# Fitting a minibinder to Oenococcus dihydrofolate reductase

How can a small protein grip a surface that is both greasy and charged? This site on Oenococcus dihydrofolate reductase mixed leucines and phenylalanines, which favor burial, with lysines and arginines, which need water or polar partners.

Target sequence: MITSIWAQSKNNVIGRNNRLPWSLPDDLKFFRQETKNKAVVMGRKTYESFGSKALPKRLNIILTSNMDFKSNDPEVKIVHSPIEAVNTAKEQHLPLYVIGGASVYESFMNMADRLLITLVDANIKGDTFAPNFSEKSFSLVSQCHHAQDKKHAYSFDFLTYERKNKSDQV

Starting binder, 84 residues: MIYLKNIDLKNLDDHQLFAVFNQGGFQDEFGEYLKEKRGINVEDIDAIASLTPEQREILLKLIEYYIGKNMTAKEAIEKLEEEL

Co-folded model of the target and the binder:
Amino acid sequence: MITSIWAQSKNNVIGRNNRLPWSLPDDLKFFRQETKNKAVVMGRKTYESFGSKALPKRLNIILTSNMDFKSNDPEVKIVHSPIEAVNTAKEQHLPLYVIGGASVYESFMNMADRLLITLVDANIKGDTFAPNFSEKSFSLVSQCHHAQDKKHAYSFDFLTYERKNKSDQV
Amino acid sequence: MIYLKNIDLKNLDDHQLFAVFNQGGFQDEFGEYLKEKRGINVEDIDAIASLTPEQREILLKLIEYYIGKNMTAKEAIEKLEEEL
């Protein structure tokens, strides 16, 4: 199973100056809970934004066109295509989570089975945007509201989209 | 997702610290040590906001050693323990 996971504003912002433009503790815990003990695939820029360290307790897959990029970390695998990432996760019998950046979300969009989208109830200035996807290809199957509170400056919804089955042709 | 590239690792605010340990998964490397040996709960943003200056410095040193100096988690903890 391939899942893409991201948080975005109402105006499709996912980042500003290489940072999240909000702080939502329960969304950050959700991300950790969903991805822990799974395979994660990310671009080199996203990997470098973590200080070039593997996310602990996960198989870390770095997708890059740079054929000379290497890592000595046994928890890090370097791949050069989306299908190579999928095969790497399958060899370990792990679900695959696509965790960014923007170009990596786009590269996996036609392969993803599920989208986990946190929709923040705000229009926020930013420079990096969520991928486009077709509502003809995905159905919204769950929407769970999280209220604004002392720890969360914005309310937000956890949205789950599932790919429509192309084999539903009878 | 938090990006560390343009952040001063020596001067993170409470929300940035929370993001490092929770979204960044540092809880999975350091959480048991912090809870059992230092009484620090990094899974609770209010607990992070209530840290003493000494407790906050422990978190910042672990981040510097692990990320900045590219140590393993074990090496970072050992180095911290030698300084305390």
């Amino acid at each position: 199973m391939i899942t893409s996971i991201w948080a975005q504003s109402k105006n499709n912002v996912i980042g500003r100056n290489n940072r999240l433009p909000w702080s939502l503790p329960d969304d950050l815990k959700f991300f950790r809970q969903e991805t822990k003990n799974k395979a994660v695939v990310m671009g080199r820029k996203t990997y470098e934004s973590f200080g070039s360290k593997a996310l602990p307790k996960r198989l870390n897959i770095i997708l890059t066109s740079n054929m000379d990029f290497k890592s000595n970390d046994p928890e890090v695998k370097i791949v050069h295509s989306p299908i190579e990432a999928v095969n790497t996760a399958k060899e370990q019998h792990l679900p695959l989570y696509v965790i960014g950046g923007a170009s990596v979300y786009e590269s996996f969009m036609n392969m993803a089975d599920r989208l986990l989208i946190t929709l923040v109830d705000a229009n926020i200035k930013g420079d990096t945007f969520a991928p486009n996807f077709s509502e003809k290809s995905f159905s919204l199957v769950s929407q769970c509201h999280h209220a604004q509170d002392k720890k969360h400056a914005y309310s937000f919804d956890f949205l789950t989209y599932e790919r429509k089955n192309k084999s539903d042709q009878v | 997702m938090i990006y560390l590239k343009n952040i001063d690792l020596k001067n993170l605010d409470d929300h940035q610290l929370f993001a490092v340990f929770n979204q960044g998964g540092f809880q999975d490397e350091f959480g048991e040590y912090l809870k059992e040996k230092r009484g620090i709960n990094v899974e609770d943003i209010d607990a992070i906001a209530s840290l003493t200056p000494e407790q906050r410095e422990i978190l910042l040193k672990l981040i510097e050693y692990y990320i900045g100096k590219n140590m393993t988690a074990k090496e970072a903890i050992e180095k911290l323990e030698e300084e305390l």

Nothing was measured in a lab; every structure and every verdict came from computation. Each design was made from the best so far, the incumbent, and compared with it. Mutations always refer to the binder.

## 1. Y3L, L4F, F18Y

With Y3L, L4F and F18Y, the design was a poorer predicted binder than the start. In the N-terminal loop, L3 traded the tyrosine's packing against target N18 and R19 for contact with target F50. F4 lost the leucine's hold on that ring and its backbone hydrogen bond to target S49. In helix 1, Y18 bonded to the backbone of target P25 but left target K29. Any of these shifts could have been responsible.

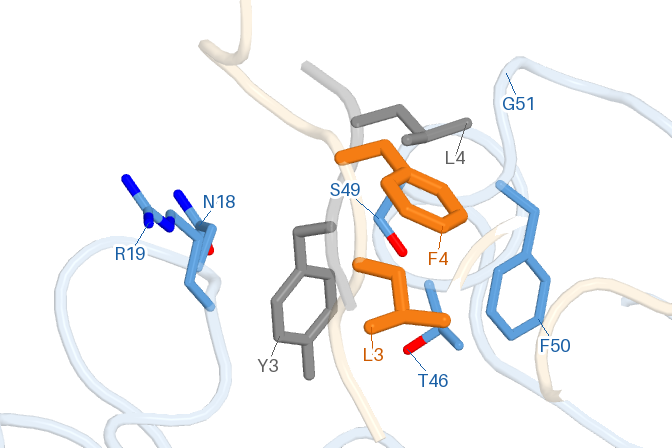
Y3L and L4F near target N18, R19, S49 and F50, with old side chains gray, new ones orange and target residues blue. In every panel, a dashed line is a polar contact in that particular model; the text follows the consensus of the predictions, so the two can differ.

## 2. I7V, H15N, E43S

The predicted effect of I7V, H15N and E43S was positive, and this design became the incumbent. Loop residue 7 gave up a marginal contact with target R19. In helix 1, the smaller N15 preserved the hydrogen bond to target S23. Loop residue S43 kept a backbone bond to target K29 but lost the salt bridge to target R32. These contacts offered no clear explanation for the gain.

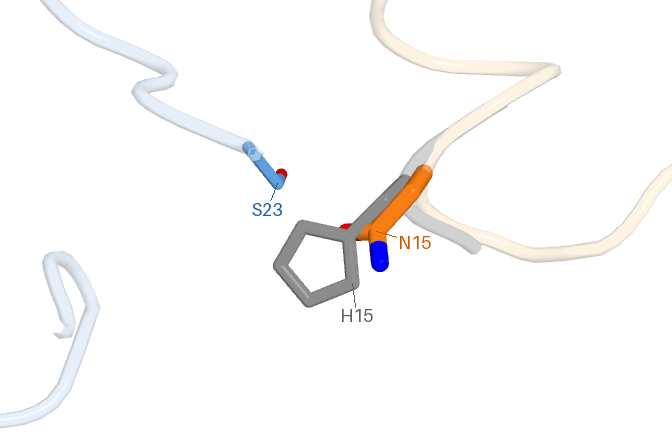
H15N beside target S23.

## 3. L4Y, D28G, D46Q

L4Y, D28G and D46Q made a far poorer predicted binder, with no reliable placement on the target. L4 had bonded to the backbone of target S49. D28, in helix 2, had paired with target R32, K36 and R58, and D46, in helix 3, with target K151. Removing both carboxylates from such a cationic surface was a plausible cause.

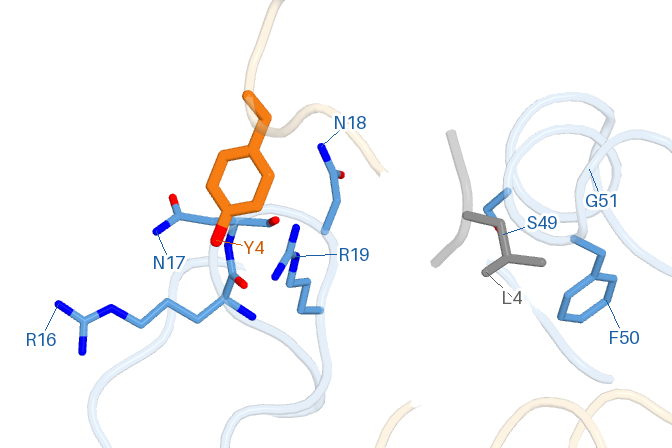
L4Y, overlaid on the earlier pose, near target R19, S49 and F50.

## 4. V7I, S43E, E64K

For V7I, S43E and E64K, the predicted effect was strongly negative, and the binding mode became uncertain. The first two restored starting residues, while the third reversed a charge in helix 4. Neither V7 nor E64 had touched the target consistently, so direct contacts explained little.

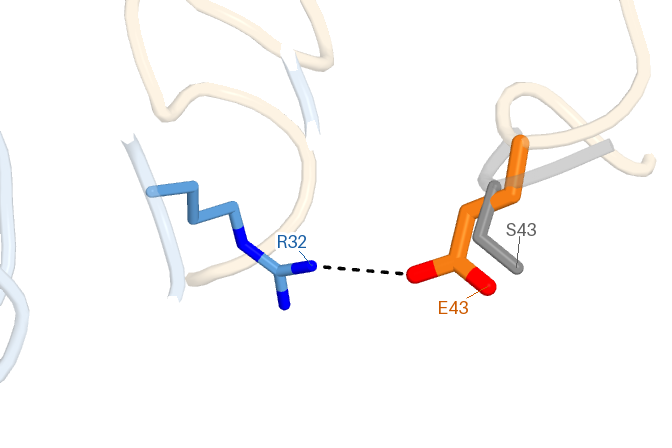
S43E beside target R32.

## 5. D28E, I45Y, I67V

Combining D28E, I45Y and I67V gave a much poorer predicted binder that found no convincing pose. E28 kept the charge that had engaged target R32, K36 and R58, but on a longer arm. I45 in helix 3 had rested against target P25 and K151, and I67 in helix 4 against target G51 and K53. Altered shape may have spoiled any of these fits.

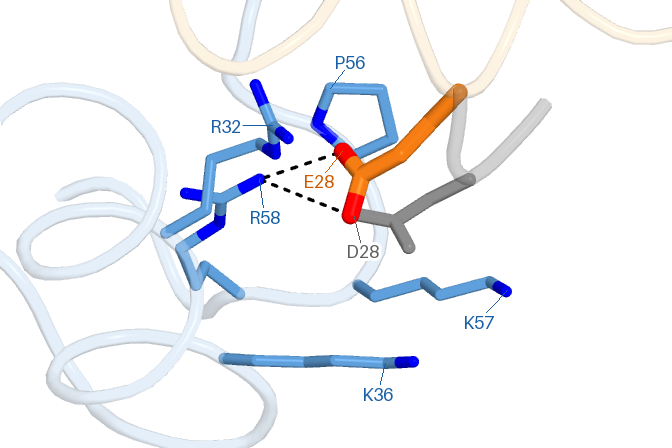
D28E among target R32, K36, K57 and R58.

## 6. F18L, Y66E, I67T

F18L, Y66E and I67T had a large negative predicted effect, leaving the complex ill defined. F18 had covered target P25, L28 and K29, while Y66 and I67 in helix 4 had lain against target K53. A glutamate might seem a natural partner for lysine, but lysine also has a hydrocarbon stem, and these mutations all reduced the nonpolar surface on offer.

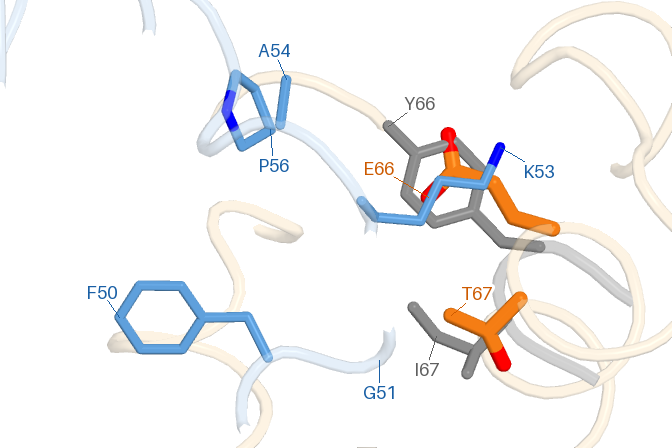
Y66E and I67T, overlaid on the earlier pose, near target G51 and K53.

## 7. S43E

On its own, S43E produced a poorer predicted binder. The backbone bond to target K29 stayed, the salt bridge to target R32 returned, and binder D44 gained another with target K151. The contacts did not explain the decline, a reminder that added ion pairs need not improve a design.

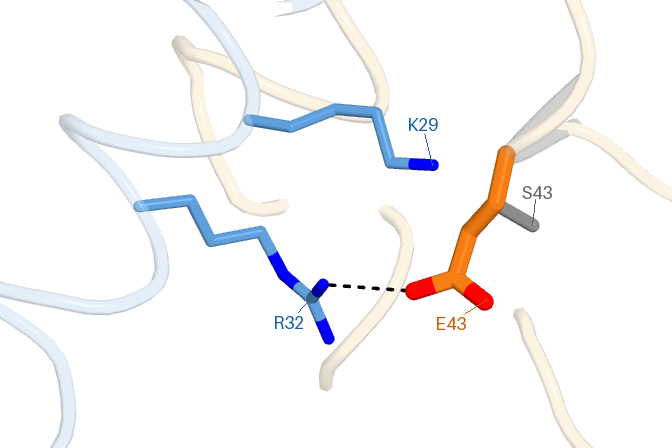
S43E beside target K29 and R32.

## 8. Q23M, S43Y, D46Y

The predicted effect of Q23M, S43Y and D46Y was sharply negative, and no trustworthy pose emerged. Q23 in helix 1 had leaned on target L28 and F31, seemingly suitable neighbors for methionine. The tyrosines, however, added bulk beside target K29 and removed the acid paired with target K151. The individual costs could not be separated.

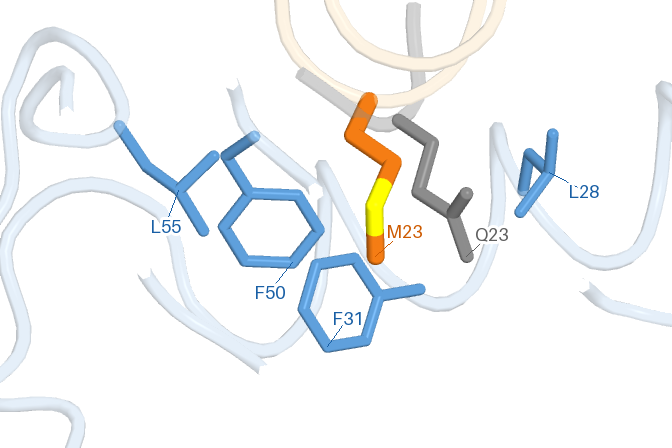
Q23M near target L28, F31, F50 and L55.

## 9. G24I, V42T, S43E

G24I, V42T and S43E together yielded a better predicted binder, which took over as incumbent. In helix 1, G24 had only grazed target L55 and P56. Isoleucine reached target F50 and L55, and its backbone hydrogen-bonded to target R58, although binder D28 lost its salt bridge there. Loop residue T42 made no lasting contact; E43 kept the backbone bond to target K29, and binder D44 paired with target K151. Since S43E alone had been unfavorable, covering the hydrophobic patch was the likeliest source of the gain.

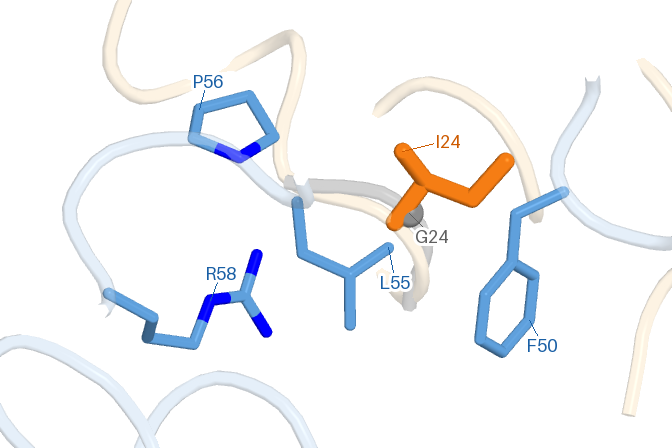
G24I against target F50, L55, P56 and R58.

## 10. L4K, Q27L, D46K

With L4K, Q27L and D46K came a far poorer predicted binder whose position was unresolved. L4 had packed against target F50, Q27 in helix 2 against target R32, and D46 had paired with target K151. Charge beside an aromatic patch, or lysine facing lysine, could have been costly.

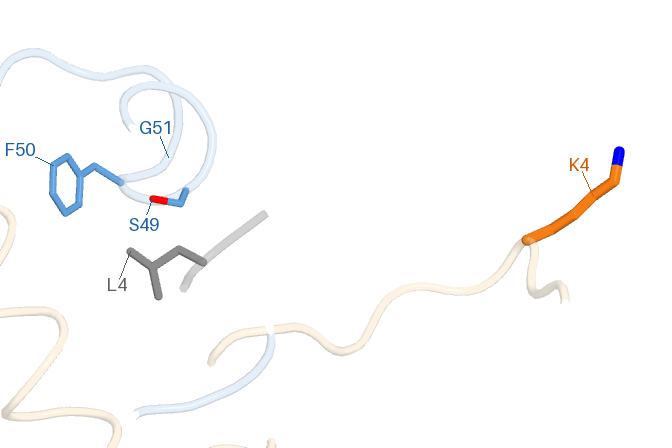
L4K, overlaid on the earlier pose, near target S49, F50 and G51.

## 11. F26L

F26L had a positive predicted effect and was carried forward in the new incumbent. Both side chains at this helix 2 position merely brushed target P56. The interface contacts gave no reason for the improvement; perhaps leucine fitted better within the binder itself.

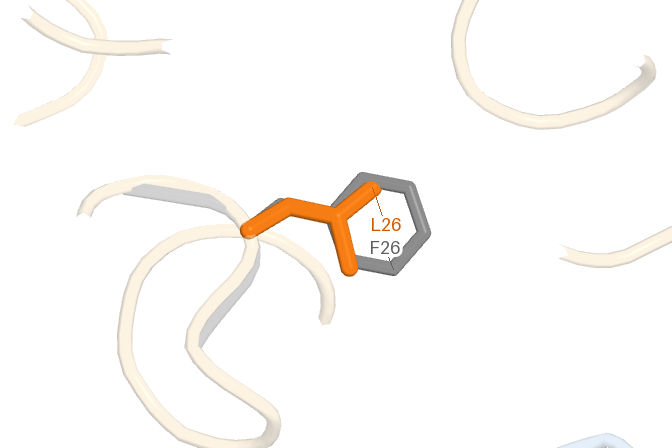
F26L, with no target residue close enough to be drawn.

## 12. N22G, Q23M, E29R

The design carrying N22G, Q23M and E29R was a much poorer predicted binder. M23 added target F50 to its neighbors, and R29 in helix 2 formed a salt bridge with target E75. But G22 no longer packed against target K29, and binder I24 lost both target L55 and its bond to target R58. Glycine may have loosened helix 1, with the new contacts failing to compensate.

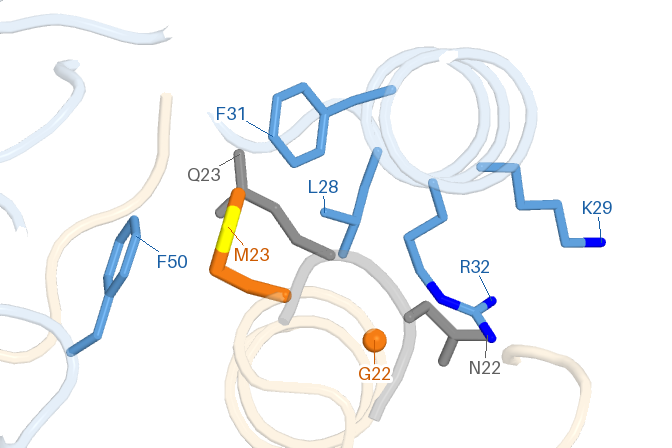
Q23M and N22G near target L28, K29, F31, R32 and F50.

## 13. A19E, I24E, Q27T

A19E, I24E and Q27T were strongly negative in their predicted effect, and the binder had no dependable pose. A19 in helix 1 had sat just within reach of target L28, I24 against target F50 and L55, and Q27 against target R32. The new carboxylates probably faced hydrophobic surfaces, where shedding water is expensive.

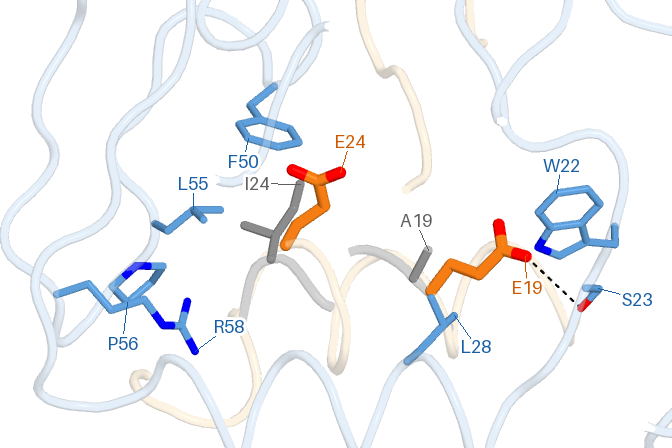
I24E and A19E near target L28, F50, L55 and R58.

## 14. F21W

F21W alone made a far poorer predicted binder, with its docking left in doubt. F21 in helix 1 had scarcely contacted target R32, so the larger indole may have disrupted the binder's own packing.

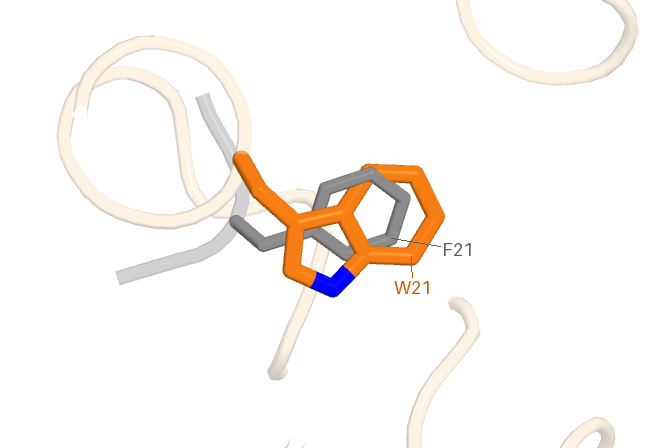
F21W, with no target residue near enough to be shown.

## 15. I24Y, Q27A, A49K

The predicted effect of I24Y, Q27A and A49K was about neutral, so the incumbent stayed. Y24 retained the contacts with target F50, L55 and R58, reached target P56, and bonded to the backbone of target K53. A27 largely let go of target R32, and position 49 in helix 3 still had no stable contact. The patch apparently accommodated an aromatic ring, though gains and losses may have canceled.

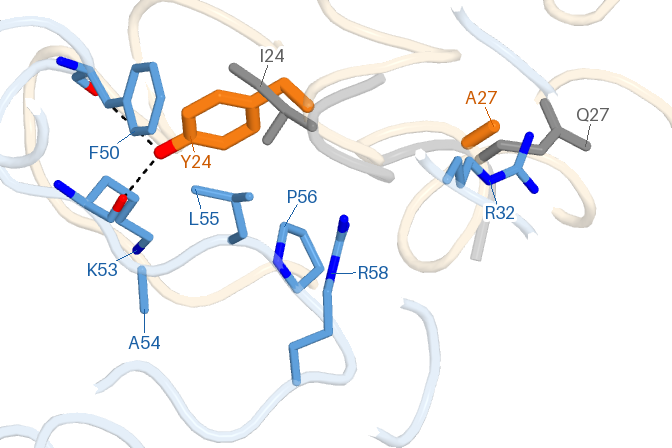
I24Y and Q27A near target R32, F50, K53 and L55.

## 16. E43A

E43A gave a much poorer predicted binder. The backbone bond to target K29 survived, but binder N22 lost its bond to target R32. Because serine had also served here, charge alone seemed an incomplete explanation; a polar side chain may have helped organize the loop.

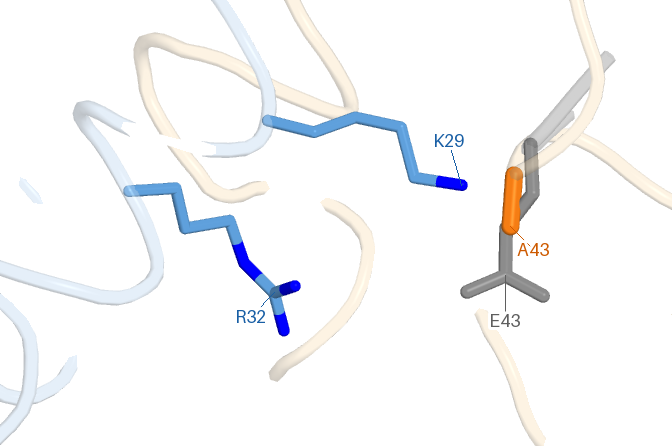
E43A beside target K29 and R32.

## 17. I24G

Reverting with I24G had a large negative predicted effect, and no well-defined complex remained. Glycine left no side chain to cover target F50 and L55. Earlier designs had docked with glycine here, but in this background the isolated mutation showed that isoleucine mattered.

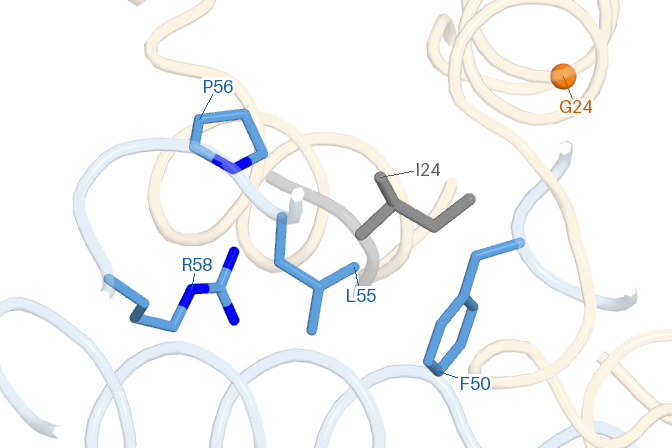
I24G, overlaid on the earlier pose, near target F50, L55, P56 and R58.

## What this target wants

The overall best was design 11, carrying I7V, H15N, G24I, F26L and V42T, with E43 restored. It was a far better predicted binder than the start, with a confidently modelled interface.

Final sequence: MIYLKNVDLKNLDDNQLFAVFNQIGLQDEFGEYLKEKRGINTEDIDAIASLTPEQREILLKLIEYYIGKNMTAKEAIEKLEEEL

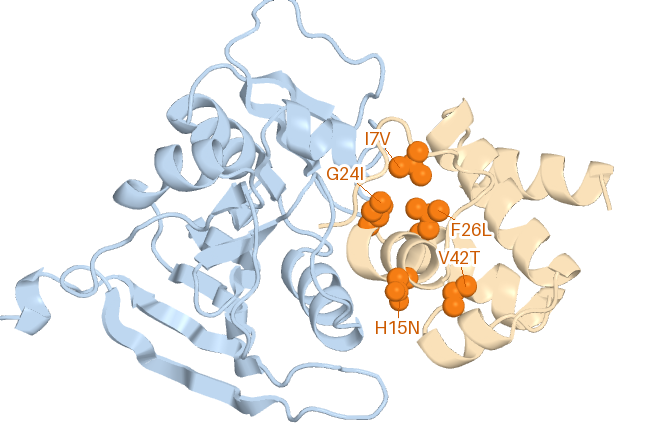
The final complex, with the target pale blue, the binder pale orange and side chains that differ from the start as orange spheres.

The predictions favored a substantial hydrophobic side chain at binder position 24, covering target F50 and L55. They also favored leucine at 26, phenylalanine over tryptophan at 21, and glutamate over alanine at 43, although serine had beaten glutamate in an earlier background.

Other preferences rested on grouped mutations and were less certain. The best predicted interface kept binder L4 against target F50, F18 and Q23 over target L28, I45 on target P25, and Y66 and I67 along target K53. Acids met the basic residues, with binder D28 at target R32 and K36, and binder D44 at target K151.

The predictions argued against glycine at 24 and, more tentatively, against putting charges on the hydrophobic patches or removing the acids at 28 and 46. Extra salt bridges alone did not ensure better predicted binding.